# Reading the interface between a minibinder and a phasin

The binder covers a mostly helical surface, interrupted by a short loop, on a phasin family protein from a Desulfobacteraceae bacterium.

Target sequence: MEPTQMAKQMIDFQKTAFNNGFSTLTLIQDQTETMFTSFMAQFPWVTDDGKKQINDAFTLTKKATEEFKKAIDEGYNRFETVFDAK

Starting binder, 68 residues forming two helices: SDLKKEIADFKKELKKLADRAHDEIRRILDEFVKNFPGNDEAREIVRIAKAIIDKTKQIEDDILDSLP

All structures and binding changes here come from a model's assessment of predicted interfaces, not from measurement. Each variant is built from the best design so far, called the reference, and compared with it. Edits are always to the binder.

## Variant 1

Problem: What does Leu67→Ile do in the binder's tail?

Solution: It brings a predicted gain and is kept. Leucine grazes target Gln14, whereas isoleucine grazes target Tyr76. Such faint contacts do not explain the gain.

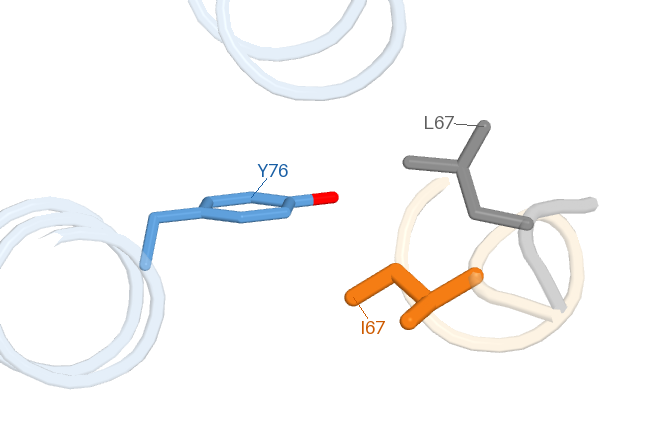
Leu67→Ile beside target Tyr76, with the old side chain overlaid in gray, the new one in orange and the target in blue. Each close-up shows one of several predicted models, with close polar atoms joined by dashes; the text follows the consensus of the predictions, so the two can differ.

## Variant 2

Problem: How does Ile7→Ala/Glu41→Asp/Ile45→Phe/Ile63→Leu, spanning both helices, fare?

Solution: Predicted binding is far weaker, and the reference stays. The model cannot place this variant reliably. In the reference, Ile7 meets target Phe79, Ile63 meets target Phe18, and Glu41 and Ile45 lie against target Phe43 and Trp45. Alanine may leave a gap and phenylalanine may crowd its neighbours, but no edit is isolated.

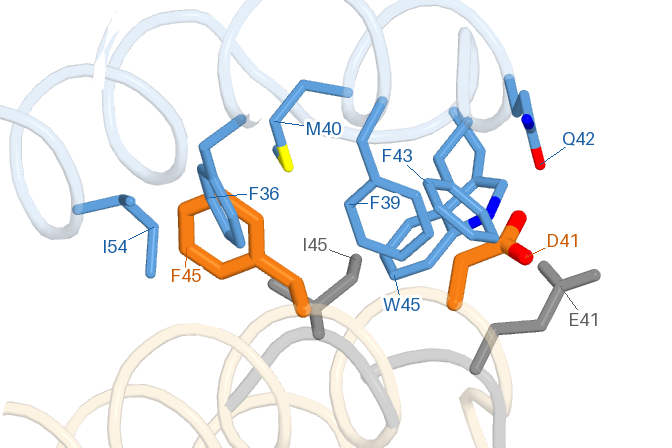
Ile45→Phe/Glu41→Asp laid onto the reference pose, near target Met40, Phe43 and Trp45.

## Variant 3

Problem: What follows from Glu31→Asn/Phe36→Tyr/Ile63→Phe/Pro68→Asn?

Solution: Computed binding goes up, and all four edits carry forward. In the binder's connecting loop, Tyr36 still rests on target Trp45 and adds hydrogen bonding to target Thr47, as its hydroxyl allows. On helix 2, Phe63 reaches beyond target Phe18 to Phe68, Ile72 and Tyr76, plausibly filling an aromatic patch. Asn31 remains peripheral, and Asn68 loosens contact with target Gln14. Either new ring could be responsible.

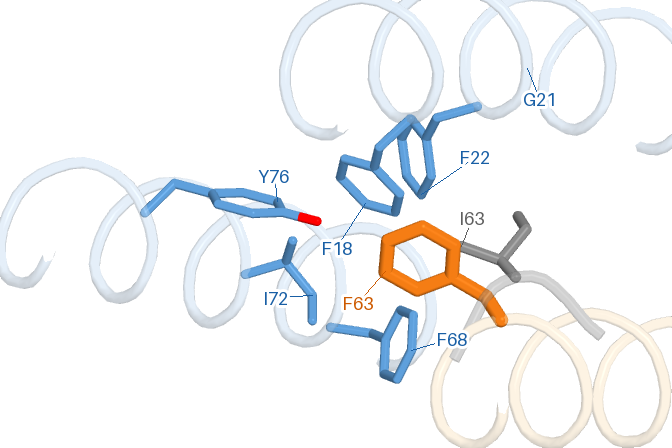
Ile63→Phe among target Phe18, Phe68, Ile72 and Tyr76.

## Variant 4

Problem: Where does Ile25→Leu/Phe32→Thr/Glu60→His, on both helices, take us?

Solution: To a large predicted loss, so it is dropped. No dependable pose emerges, leaving only the old contacts to read. Ile25 lies on target Ala57, Leu60 and Thr61, Phe32 covers target Val46, Gly50, Gln53 and Ile54, and Glu60 hydrogen-bonds to target Thr65. A small threonine probably cannot cover what the ring does.

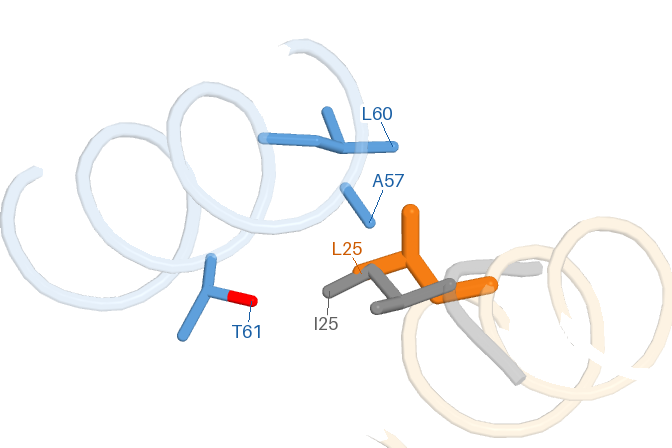
Ile25→Leu laid onto the reference pose, beside target Ala57, Leu60 and Thr61.

## Variant 5

Problem: What about Arg43→Lys on helix 2?

Solution: Predicted binding is essentially unchanged, and arginine stays. Both side chains are positive, and neither makes lasting contact with the target.

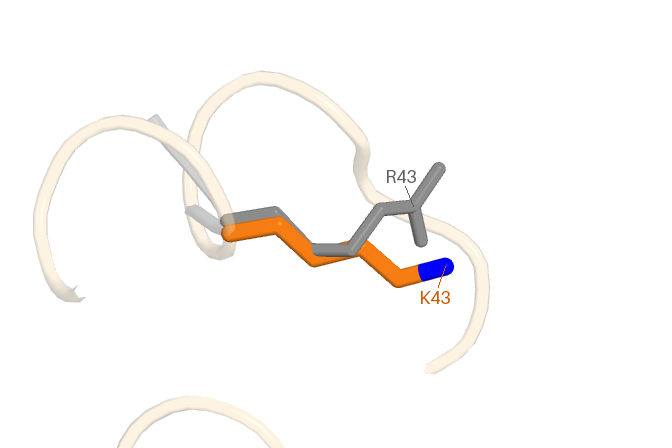
Arg43→Lys, with no target residue near enough to draw.

## Variant 6

Problem: What happens with Tyr36→Asn/Asn39→Gly/Ala49→Glu/Glu60→Ile, in the connecting loop and helix 2?

Solution: The variant is much less likely to bind, by the model, and is set aside. Its placement is uncertain. The loop edits remove side chains that lean on target Trp45, Glu49 puts a charge where alanine meets target Phe36, and Ile60 cannot keep the side-chain hydrogen bond to target Thr65. Their shares cannot be separated.

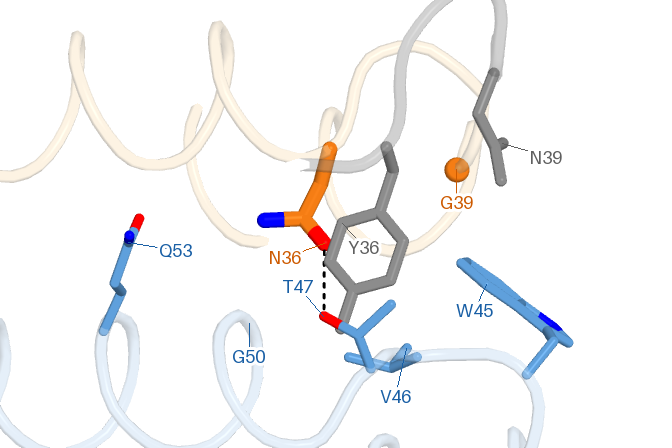
Tyr36→Asn/Asn39→Gly near target Trp45, Val46 and Thr47.

## Variant 7

Problem: How does the model judge Leu14→Gly/Phe32→Ala/Ile52→Leu, all within helices?

Solution: Computed binding goes down sharply, and the reference holds. Gly14 gives up packing against target Phe68, Ala71 and Ile72, Ala32 retains only target Gln53, and Leu52 loses target Phe36. Lost nonpolar coverage is a likely cause, and glycine may also destabilize helix 1.

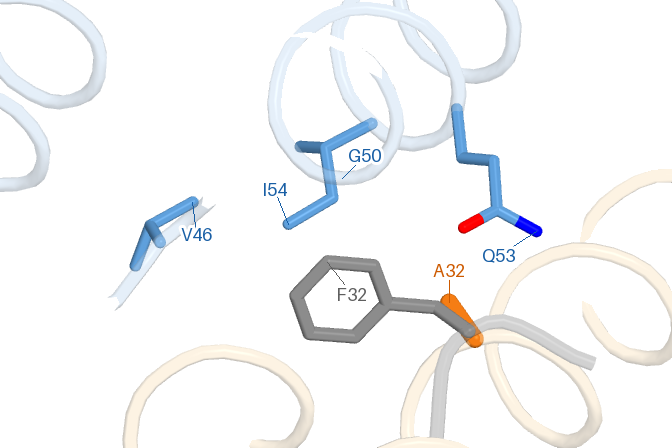
Phe32→Ala facing target Val46, Gly50, Gln53 and Ile54.

## Variant 8

Problem: What does Glu60→Leu do alone on helix 2?

Solution: Computed binding stays about level, and the edit is not kept. Leucine preserves packing against target Phe68 but forfeits the hydrogen bond to target Thr65. Either that bond is worth little or the nonpolar side chain compensates.

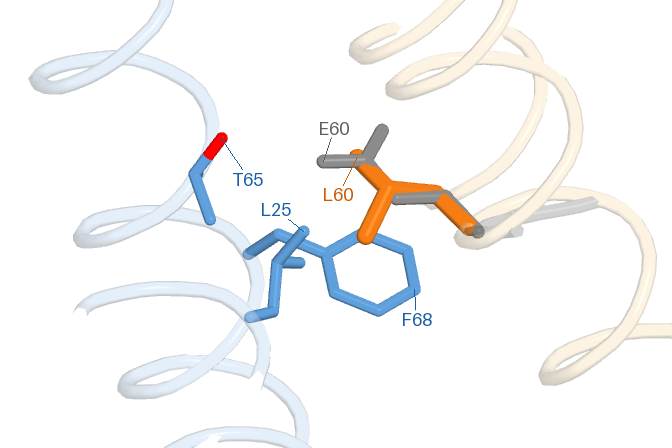
Glu60→Leu near target Leu25, Thr65 and Phe68.

## Variant 9

Problem: And what of the combination Arg27→Lys/Ile28→Lys/Glu60→Leu/Ile67→Leu?

Solution: There is no clear predicted change, so the reference stands. Position 27 stays clear of the target, Lys28 settles against target Leu60, and position 67 makes only glancing contacts. Binder Leu60 again keeps target Phe68 while giving up the hydrogen bond.

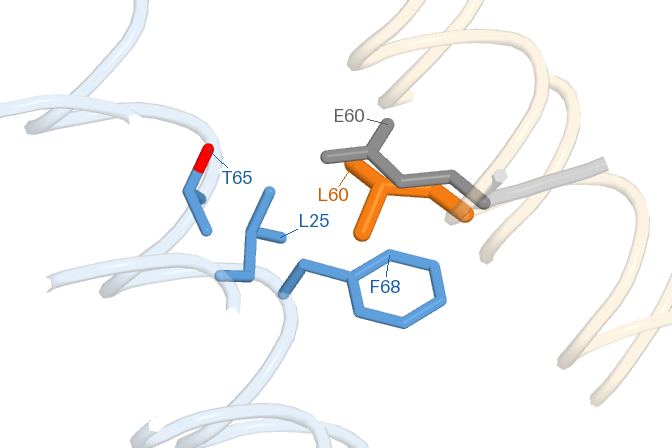
Glu60→Leu in this combination, with target Leu25, Thr65 and Phe68.

## Variant 10

Problem: What would you expect from His22→Phe/Thr56→Val/Ser66→Ala, across both helices?

Solution: The variant is predicted to bind more tightly and becomes the reference. Phe22 reaches target Thr61, where histidine has no stable contact. Val56 exchanges a hydroxyl for a methyl, keeping target Thr61 and engaging target Leu25. Ala66, like serine, only brushes target Gln14, while binder Phe63 picks up target Phe22. Together these suggest more continuous nonpolar packing.

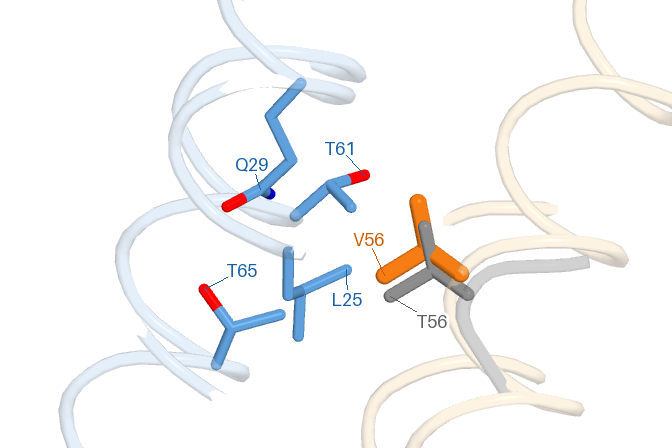
Thr56→Val among target Leu25, Gln29, Thr61 and Thr65.

## Variant 11

Problem: How does Leu3→Ile/Leu29→Thr/Tyr36→Phe/Ala42→Val compare?

Solution: It gives a large predicted loss and is discarded, with no trustworthy pose. Phe36 lacks the hydroxyl for target Thr47, although the starting binder manages without it. The other edits put beta-branched residues, which helices accommodate less readily, against target Phe79 and Phe83, Ala57, and Trp45 respectively. Several costs may add up.

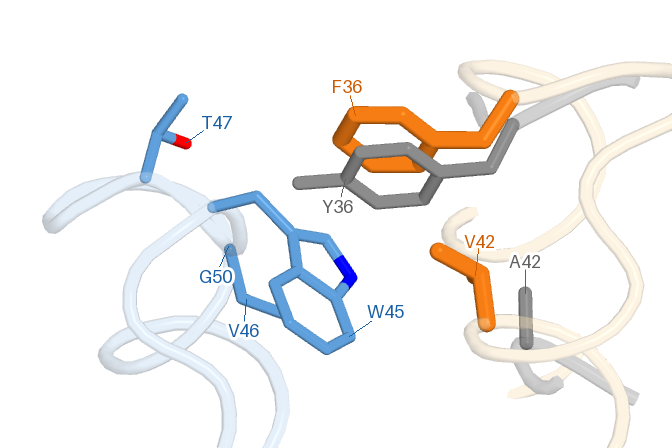
Tyr36→Phe/Ala42→Val around target Trp45 and Thr47.

## Variant 12

Problem: What comes of Leu3→Phe/Phe22→Leu/Ile52→His/Val56→Ala, two edits per helix?

Solution: Predicted binding is much weaker, and none is retained. Phe3 adds target Ile11, but Leu22 loses target Thr61 and Ala56 merely skims target Leu25. His52 hydrogen-bonds to target Thr32 while leaving target Phe36 and Phe58. The new contacts apparently cannot repay the lost central packing.

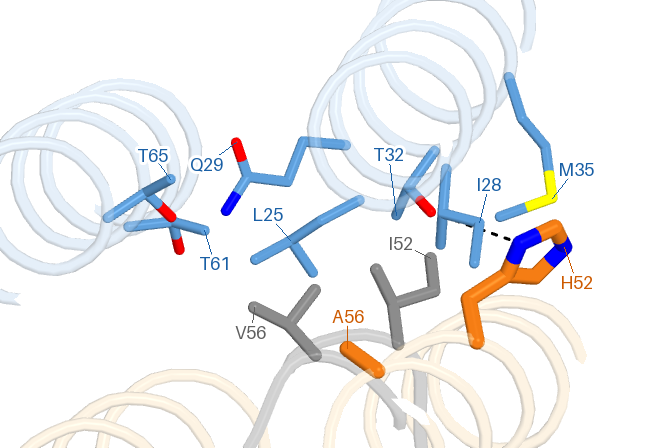
Ile52→His/Val56→Ala near target Leu25, Thr32 and Thr61.

## Variant 13

Problem: What is the effect of Asp2→Ser/Leu14→Gln/Ile59→Thr/Glu60→Leu, again two per helix?

Solution: Predicted binding is stronger, making this the reference. Leu60 packs against target Thr65 as well as Phe68, Thr59 keeps target Leu25, and Ser2 stays off the interface. Gln14 loses most of leucine's packing. Elsewhere, binder Glu6 gains a salt bridge to target Arg78, and Ile67 settles on target Tyr76. Since Glu60→Leu alone is neutral in variant 8, the gain cannot simply be assigned to it.

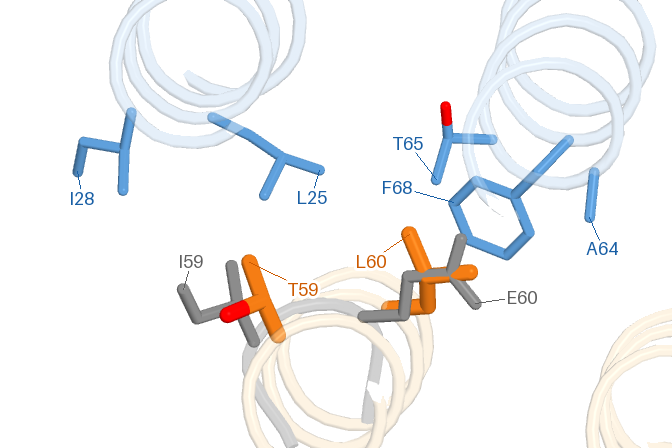
Glu60→Leu/Ile59→Thr beside target Leu25, Thr65 and Phe68.

## Variant 14

Problem: How does Phe22→Leu/Ile25→Met/Leu29→Met/Glu41→Asp, mostly on helix 1, turn out?

Solution: It is predicted to bind far more weakly and is dropped. Leu22 scarcely reaches target Thr61, and the shorter Asp41 loses the hydrogen bond to target Trp45. Met25 keeps isoleucine's partners, while Met29 shifts from target Ala57 to Ile54. Binder Ile53 and Val56 also lose contacts, suggesting a disturbed fit across both helices.

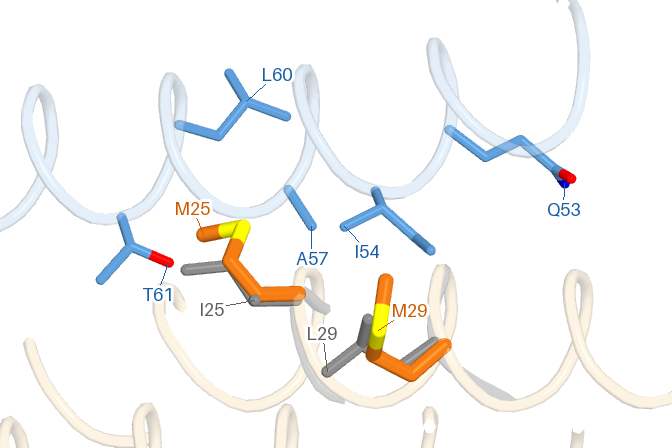
Ile25→Met/Leu29→Met along target Ile54, Ala57, Leu60 and Thr61.

## Variant 15

Problem: What does Leu29→Ile/Glu41→Asn/Ala42→Glu do on either side of the connecting loop?

Solution: Computed binding goes down, and the reference remains. Ile29 keeps target Ala57 and Glu42 keeps target Trp45, but Asn41 loses both target Phe43 and the hydrogen bond to Trp45. Binder Asn35 and Tyr36 also lose hydrogen bonding, and Glu6 its salt bridge. A thinner polar network may explain the decline.

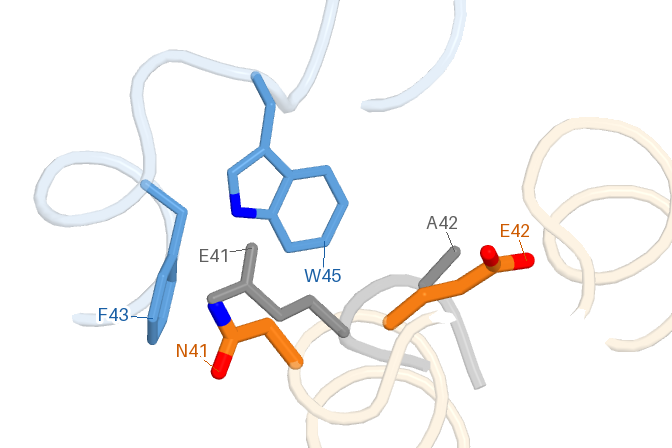
Glu41→Asn/Ala42→Glu beside target Phe43 and Trp45.

## Variant 16

Problem: What does Ile45→His do by itself on helix 2?

Solution: The predicted loss is large, so isoleucine stays. It nestles among target Phe36, Met40, Phe43 and Trp45. Histidine gains target Phe39 but loses Met40 and Trp45, and binder Ile48, Ile52 and Ile53 each lose an aromatic partner. This isolated edit suggests that a polar ring suits the greasy pocket poorly.

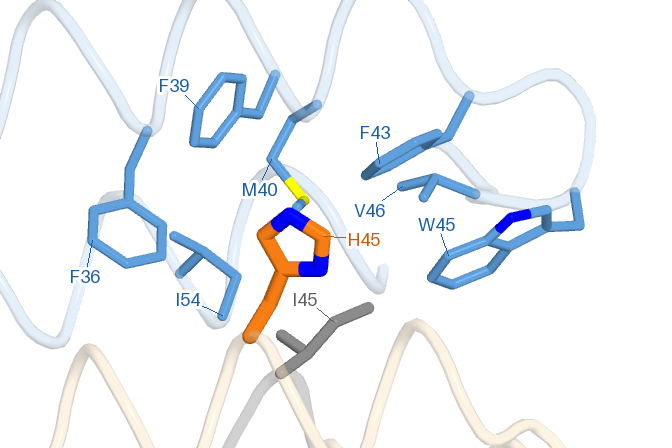
Ile45→His among target Phe36, Phe39, Met40, Phe43 and Trp45.

## Variant 17

Problem: How about Ile45→Leu/Ile52→Glu/Val56→Thr/Phe63→Ile, all along helix 2?

Solution: By the model, this variant is far less likely to bind, and it is not adopted. Leu45 trades target Phe43 and Trp45 for Phe39, Glu52 keeps only target Thr32, and Ile63 loses target Gly21 and Phe22. Thr56 retains valine's partners. Like histidine earlier, a polar residue at 52 loses target Phe36 and Phe58, which probably contributes.

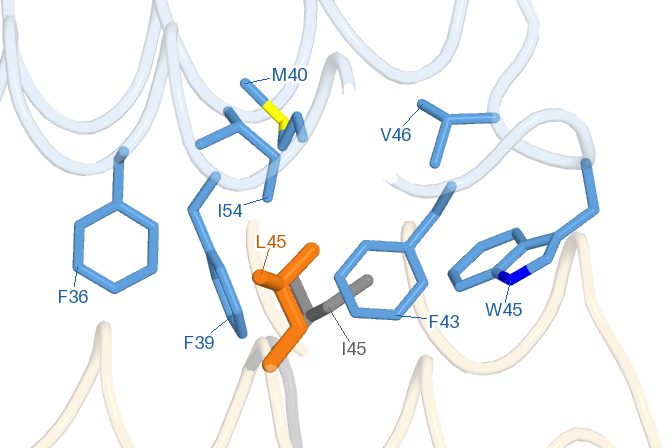
Ile45→Leu with target Phe36, Phe39, Met40, Phe43 and Trp45.

## Variant 18

Problem: What results from Glu6→Ala/Leu29→Ala/Asn68→Ser, in helix 1 and the tail?

Solution: Predicted binding hardly moves, and the reference is unchanged. Ala6 gives up the salt bridge to target Arg78, while Ser68 adds a hydrogen bond to target Gln14. Ala29 retreats from target Ala57, which binder Ile28 now covers. These changes may cancel, or each may matter little.

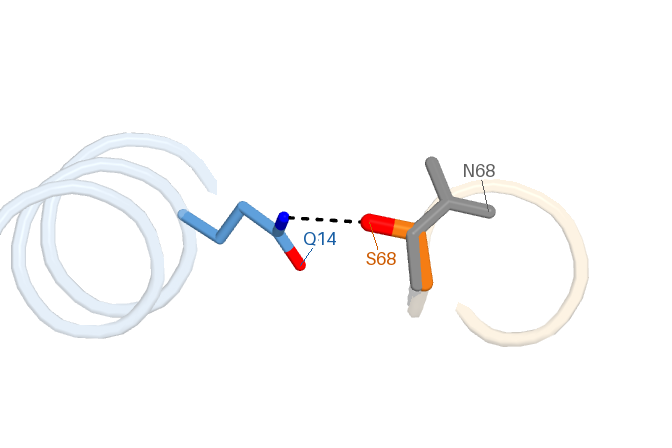
Asn68→Ser beside target Gln14.

## Variant 19

Problem: Where does Glu6→Tyr/Ile45→Leu/Phe63→Glu, on both helices, leave the design?

Solution: Predicted binding is weaker, and the edits are dropped. Tyr6 swaps the salt bridge for packing against target Phe79, and Leu45 exchanges target Met40 for Phe39. Glu63 loses target Gly21 and Phe22 and brings charge into an aromatic patch, a plausible cost that is not isolated here.

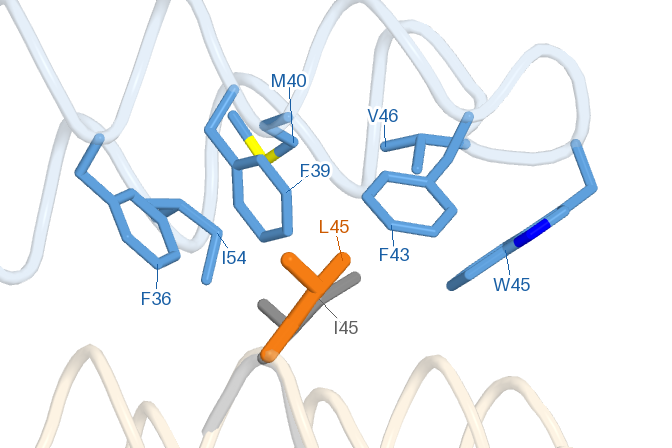
Ile45→Leu in this combination, near target Phe36, Phe39, Met40 and Trp45.

## What this target wants from a binder

The best design overall is variant 13: SSLKKEIADFKKEQKKLADRAFDEIRRILDNFVKNYPGNDEAREIVRIAKAIIDKVKQTLDDFLDAIN

It carries the edits of variants 1, 3, 10 and 13, has a confidently modelled interface, and is predicted to bind far more tightly than the start.

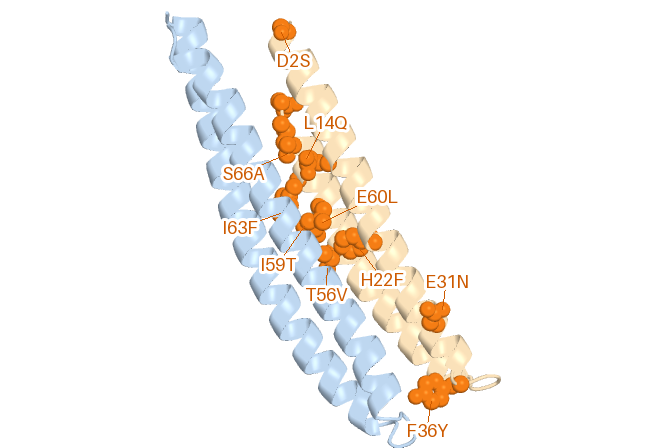
The final complex, with the target pale blue, the binder pale orange and side chains that differ from the start as orange spheres.

The predictions favor a closely fitted nonpolar face on helix 2. The clearest evidence is for binder Ile45, in the pocket of target Phe36, Met40, Phe43 and Trp45. Combined edits also support Ile52 against target Phe36 and Phe58, Val56 against target Leu25, and Phe63 among the rings around target Phe18. On helix 1, they favor Phe22 over target Thr61 and Phe32 over target Gly50 and Ile54.

Around the target's loop, the model prefers side chains that both pack and hydrogen-bond: binder Tyr36, bonding to target Thr47, and binder Glu41, bonding to target Trp45. Neither is tested alone. Isoleucine is preferred to leucine at binder position 67, while 43 accepts arginine or lysine and 60 accepts glutamate or leucine.

The predictions argue against histidine at binder position 45 and, less directly, against polar or charged residues at 52 and 63 and smaller side chains at 22, 32 and 41.